Biochemist: The target is shikimate kinase from Ancrocorticia populi.

Target sequence: MIILVGPPGSLAPEVAAELSQLTGQEFADAQVAIDRLVGGTGPDSYTEERARSVEHDVAFAVLSELTPDENRILALGSGCLGNSREDADFADVRTLLARLNEAGASVVHLTASLKALSHRNGLDGPRLAAVTSPRRIFFTQMTARAPLYEQASSITIDTSDRTPSDVAEEVLGRVS

Starting minibinder: MSELEANLASLLRFLEINYPPLAREAAEAIEEIERAGVEAEIEELEERFPGLPPFVFEGFREIVERARRR

Structural biologist: All structures and effects here are computed predictions of the binding interface, not measurements.

Biochemist: What is the net effect of changing the binder by p.Glu3Asp, p.Asn7Asp and p.Arg66Ala?

Structural biologist: A predicted gain in binding. The starting design has no reliable docking position, whereas now Asp7 in the binder's first helix rests against target Pro126 and Asp3 grazes it. Ala66 makes no consistent contact. The changes share the credit, and this candidate becomes the parent.

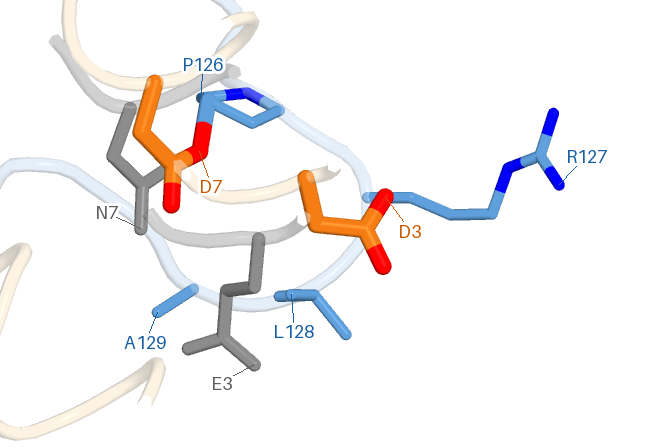
Binder p.Asn7Asp and p.Glu3Asp near target Pro126 and Arg127, with old side chains gray, new ones orange and target residues blue. These views use one predicted model apiece and draw its polar contacts as dashes; the text follows the consensus of the predictions, so the two can differ.

Biochemist: Do p.Ile17Leu, p.Leu22Phe and p.Glu62Ser reduce affinity?

Structural biologist: Yes, predicted affinity falls sharply, and the candidate no longer docks convincingly. In the parent, Ile17 contacts target Asn121, Leu22 contacts target Tyr46, and Glu62 hydrogen-bonds to target Thr132 and Ser133. Serine may be too short for those bonds, but any of the changes could be responsible.

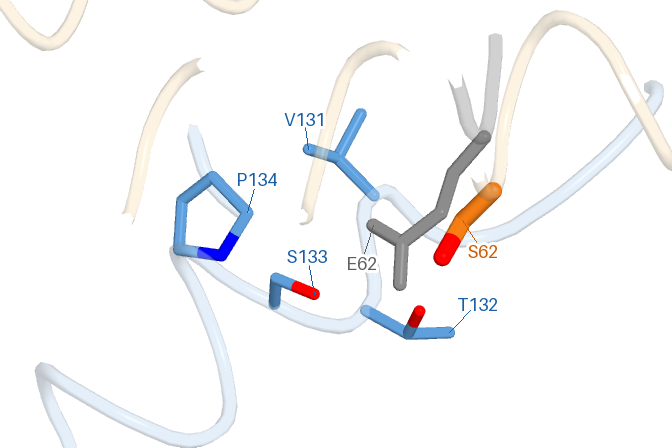
The p.Glu62Ser change, overlaid on the parent's pose, near target Thr132 and Ser133.

Biochemist: Would you expect p.Leu11Ala, p.Phe14Leu and p.Pro53Ala to improve, impair or maintain binding?

Structural biologist: Likely impair it severely, leaving no dependable pose. In the parent's first helix, Leu11 meets target Pro134, and Phe14 sits against target Leu123, Pro134 and Phe138. Shrinking both probably leaves this hydrophobic patch poorly covered. The binder's loop residue Pro53 only skims target Tyr46.

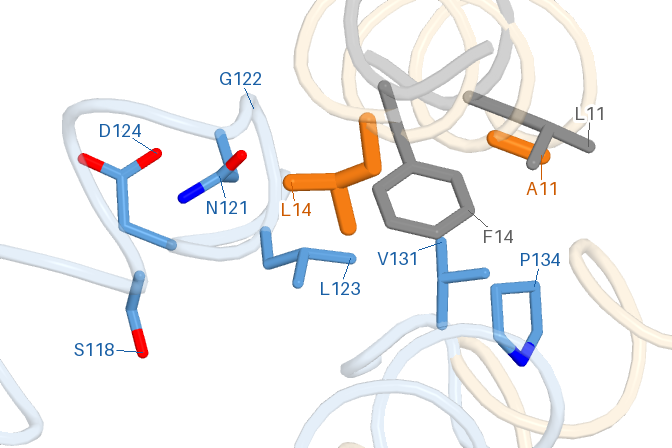
The p.Phe14Leu and p.Leu11Ala changes, overlaid on the parent's pose, near target Leu123 and Pro134.

Biochemist: Is p.Glu62Phe alone deleterious?

Structural biologist: Yes, it is predicted to be, and the docking becomes uncertain. Phenylalanine cannot replace the hydrogen bonds from the binder's fourth helix to target Thr132 and Ser133. This spot seems to suit a long polar side chain.

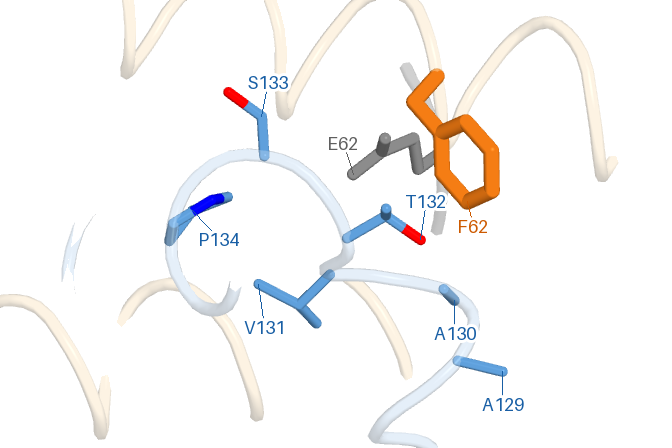
The p.Glu62Phe change near target Thr132 and Ser133.

Biochemist: Do p.Ser10Tyr, p.Arg13Ser and p.Arg24Val leave binding better or worse?

Structural biologist: Far worse in the prediction, with no settled pose. The parent's Ser10 brushes target Gly122 and Gly125, Arg13 lies against Gly122, and Arg24 has no lasting contact. Tyrosine might crowd that target loop, or serine might fall short of it; this candidate cannot separate the causes.

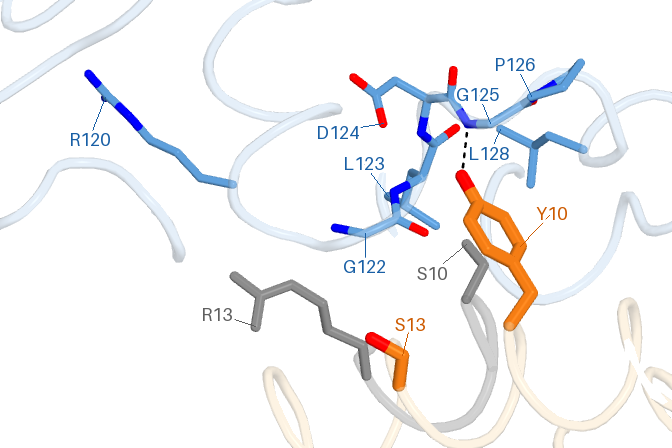
The p.Ser10Tyr and p.Arg13Ser changes near target Gly122 and Gly125.

Biochemist: How does p.Asp7Glu change affinity?

Structural biologist: Predicted affinity stays about level. The longer acid keeps target Pro126, reaches Leu128 and Val131, and forms a salt bridge with Arg135. Binder Ala66 also gains target Leu128, but binder Asn18 loses target Phe138, which may offset the gains. The parent keeps Asp7.

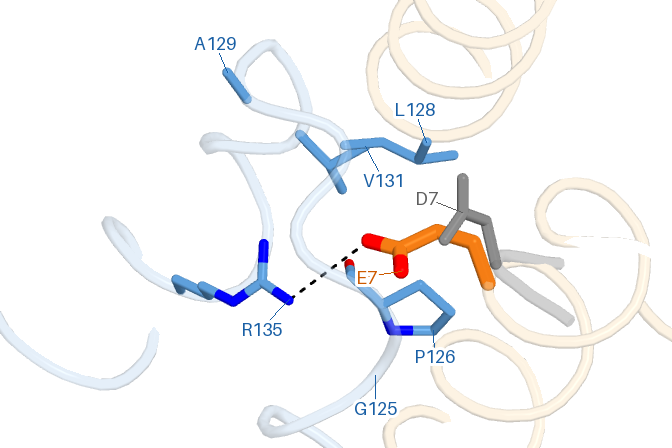
The p.Asp7Glu change near target Pro126, Leu128, Val131 and Arg135.

Biochemist: What is the net effect of p.Phe14Leu by itself?

Structural biologist: A large predicted loss, with no trustworthy placement. Leucine is still hydrophobic, so spanning target Leu123, Pro134 and Phe138 probably takes the ring's size and flat shape. This change alone could account for the earlier loss involving it.

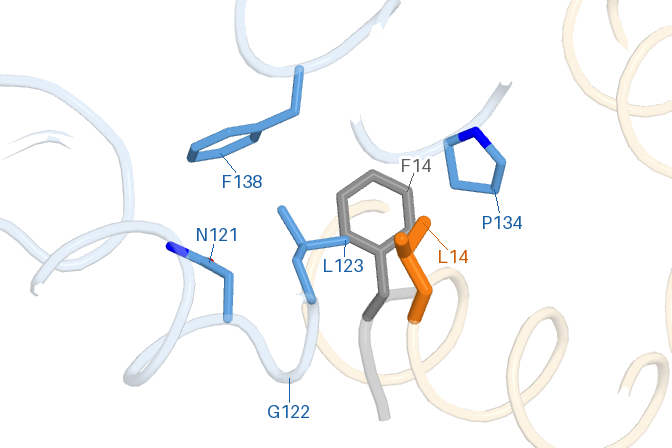
The p.Phe14Leu change near target Leu123, Pro134 and Phe138.

Biochemist: Do p.Phe14Met, p.Ile17Ser and p.Tyr19Phe weaken binding?

Structural biologist: Yes, predicted affinity drops steeply and the pose is unresolved. Methionine also lacks the ring, while serine offers less surface to target Asn121 than Ile17 does. The parent's Tyr19 just grazes target Tyr46 and Ile137. The result fits a need for Phe14 without isolating it.

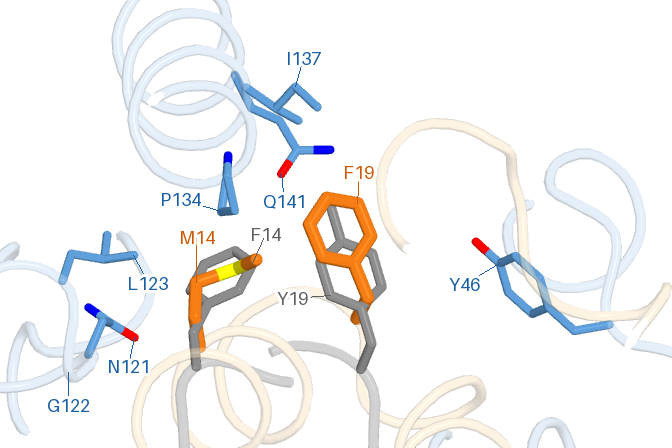
The p.Phe14Met and p.Tyr19Phe changes near target Tyr46, Leu123, Pro134 and Ile137.

Biochemist: What is your estimate for p.Leu11Trp, p.Asn18Ile and p.Glu25His?

Structural biologist: They likely impair binding greatly, and no clear docking emerges. The parent's Asn18 contacts target Pro8 and Phe138 and hydrogen-bonds to Asn121, a bond isoleucine's side chain cannot make. Tryptophan may also fit target Pro134 less well than Leu11 does. Binder Glu25 is only lightly in touch with target Pro43.

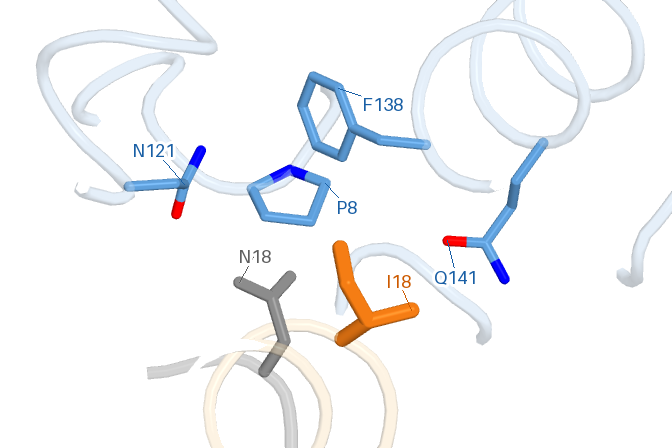
The p.Asn18Ile change near target Pro8, Asn121 and Phe138.

Biochemist: Is p.Gly51Ala harmful to binding?

Structural biologist: No, it is predicted to help. This binder loop glycine hardly reaches target Pro43 and Tyr46, whereas alanine's methyl settles against Pro43, plausibly filling a small gap. Binder Pro21 also gains target Tyr46, although binder Glu25 comes near the like-charged target Asp44. This becomes the parent.

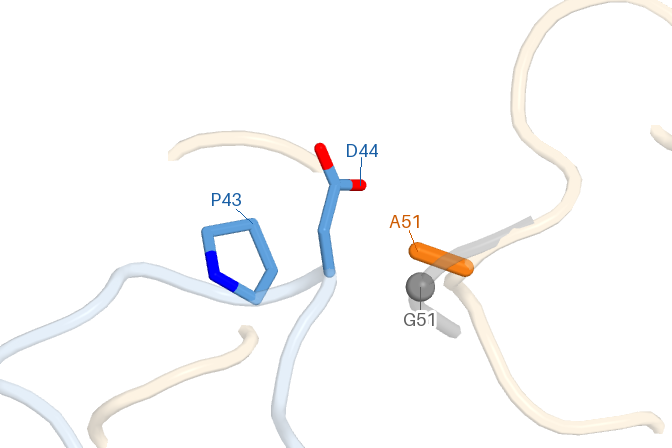
The p.Gly51Ala change near target Pro43 and Asp44.

Biochemist: Is binding better or worse with p.Arg70Glu?

Structural biologist: Better, by prediction. The binder's terminal arginine lies against target Arg127, positive beside positive. Glutamate forms a salt bridge instead, so trading repulsion for attraction probably explains the gain. Binder Ser10 also picks up a hydrogen bond to the backbone of target Gly125. Glu70 is carried forward.

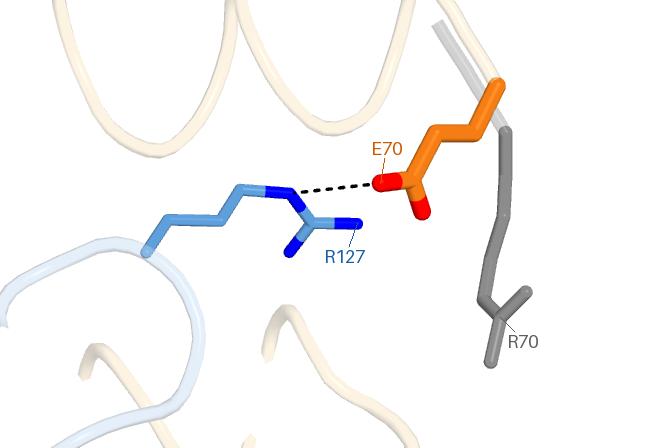
The p.Arg70Glu change near target Arg127.

Biochemist: How do p.Pro20Ala, p.Leu22Met and p.Ala66Glu affect affinity?

Structural biologist: They probably lower it. Each position keeps its target partner, Asp35, Tyr46 and Arg127 respectively, and binder Pro21 and Glu62 gain contacts. However, binder Asp3 leaves target Pro126, and Asp7 and Ser10 lose hydrogen bonds to the backbone of target Leu128 and Gly125. That suggests a loosened first helix, so the parent stays.

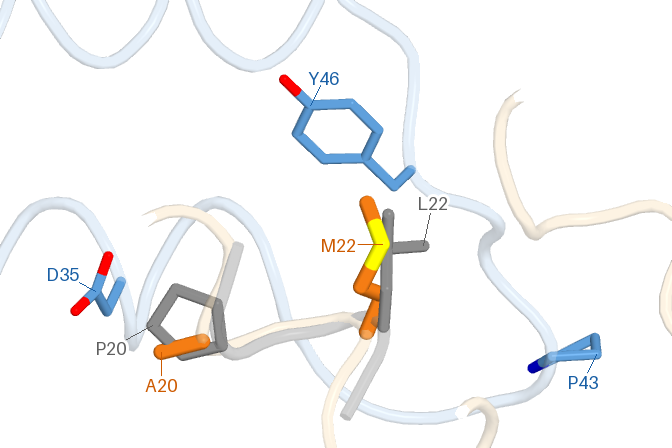
The p.Leu22Met and p.Pro20Ala changes near target Asp35, Pro43 and Tyr46.

Biochemist: What is the net effect of p.Asp7Asn, p.Pro21Gly and p.Glu70Asp?

Structural biologist: A large predicted loss. In the current parent, Asp7 forms a salt bridge with target Arg127 and hydrogen-bonds to the backbone of Arg127 and Leu128; neutral Asn7 retains only Pro126. Binder Pro21 fits against target Val38, Gly39 and Tyr46, while glycine makes only glancing contacts. Asp70 preserves its salt bridge, but binder Asp3, Ala51 and Ala66 lose contacts. The missing charge and ring are both plausible causes.

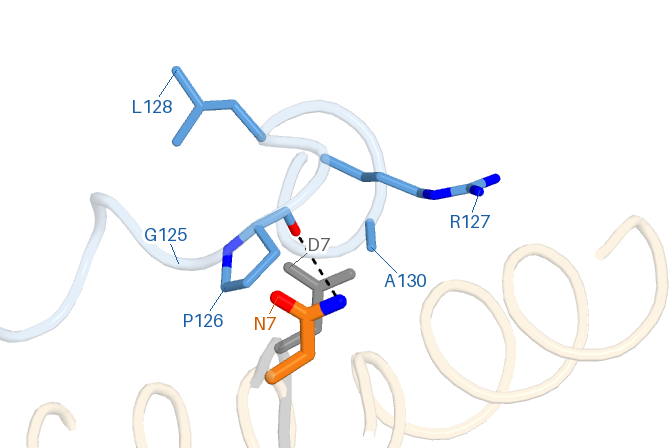
The p.Asp7Asn change near target Pro126, Arg127 and Leu128.

Biochemist: Does p.Gly59Ala reduce affinity?

Structural biologist: No, predicted affinity seems steady. The added methyl in the binder's fourth helix firms up a faint contact with target Pro134, and binder Glu62 gains target Val131. Binder Glu58, however, loses its hydrogen bond to target Ser133. These may cancel, and the parent keeps Gly59.

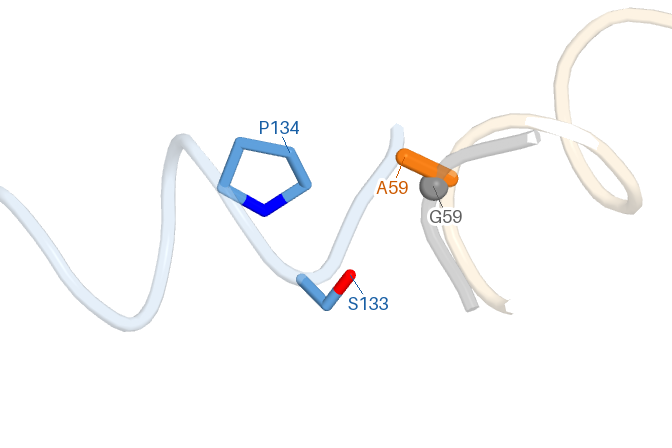
The p.Gly59Ala change near target Ser133 and Pro134.

Biochemist: Would p.Ala6Leu, p.Tyr19Leu and p.Pro20Tyr improve, impair or maintain binding?

Structural biologist: Likely improve it. Leu6 keeps alanine's contact with target Pro126, Leu19 sits against target Tyr46 where tyrosine only grazed, and Tyr20 keeps proline's contact with target Asp35. Binder Pro21 trades target Gly39 and Tyr46 for Asp35, Leu22 gains target Pro43, and Glu25 no longer sits close to target Asp44. Closer nonpolar packing and less repulsion may both help, though no single change can be credited. All are kept.

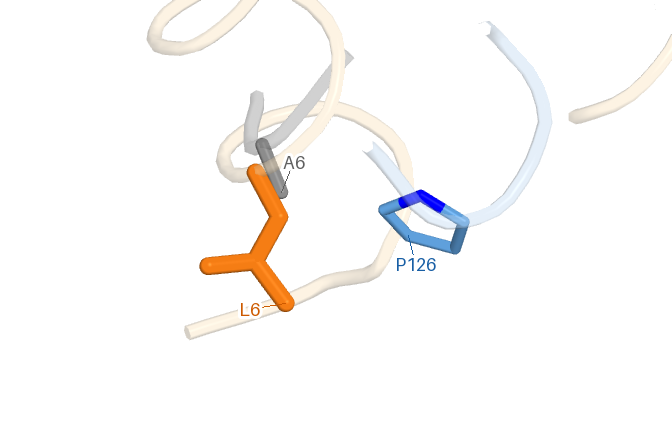
The p.Ala6Leu change near target Pro126.

Biochemist: Which design is best overall?

Structural biologist: That last candidate, carrying p.Glu3Asp, p.Ala6Leu, p.Asn7Asp, p.Tyr19Leu, p.Pro20Tyr, p.Gly51Ala, p.Arg66Ala and p.Arg70Glu. Its interface is confidently modelled, and it is predicted to bind far better than the start.

Final sequence: MSDLELDLASLLRFLEINLYPLAREAAEAIEEIERAGVEAEIEELEERFPALPPFVFEGFREIVEAARRE

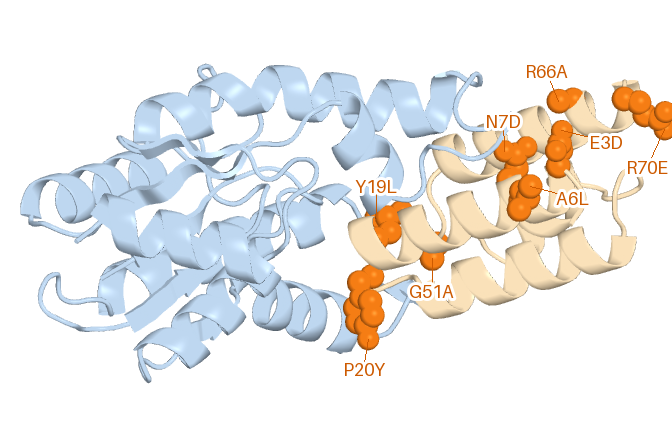
The final complex, with the target pale blue, the binder pale orange and side chains that differ from the start as orange spheres.

Biochemist: What does this target want from a binder?

Structural biologist: The predictions favor a first helix with aromatic Phe14 against target Leu123, Pro134 and Phe138, and Leu11 against Pro134. Binder Ile17 and polar Asn18 meet target Asn121, while small Ser10 hydrogen-bonds to the target loop.

Around target Pro126 and Arg127, they favor acids at binder positions 3, 7 and 70, although Glu70's salt bridge is absent from the final model. Around target Pro43 and Tyr46, they favor nonpolar Leu19, Leu22 and Ala51, with binder Pro21 covering target Val38. Near target Ser133, polar side chains suit: binder Glu58 supplies the final hydrogen bond, and Glu62 does so earlier.

The clearest things to avoid are leucine at binder position 14, phenylalanine at 62 and a positive terminal side chain facing target Arg127. Added contacts bring no predicted benefit in candidates such as p.Asp7Glu and p.Gly59Ala, where others slip away.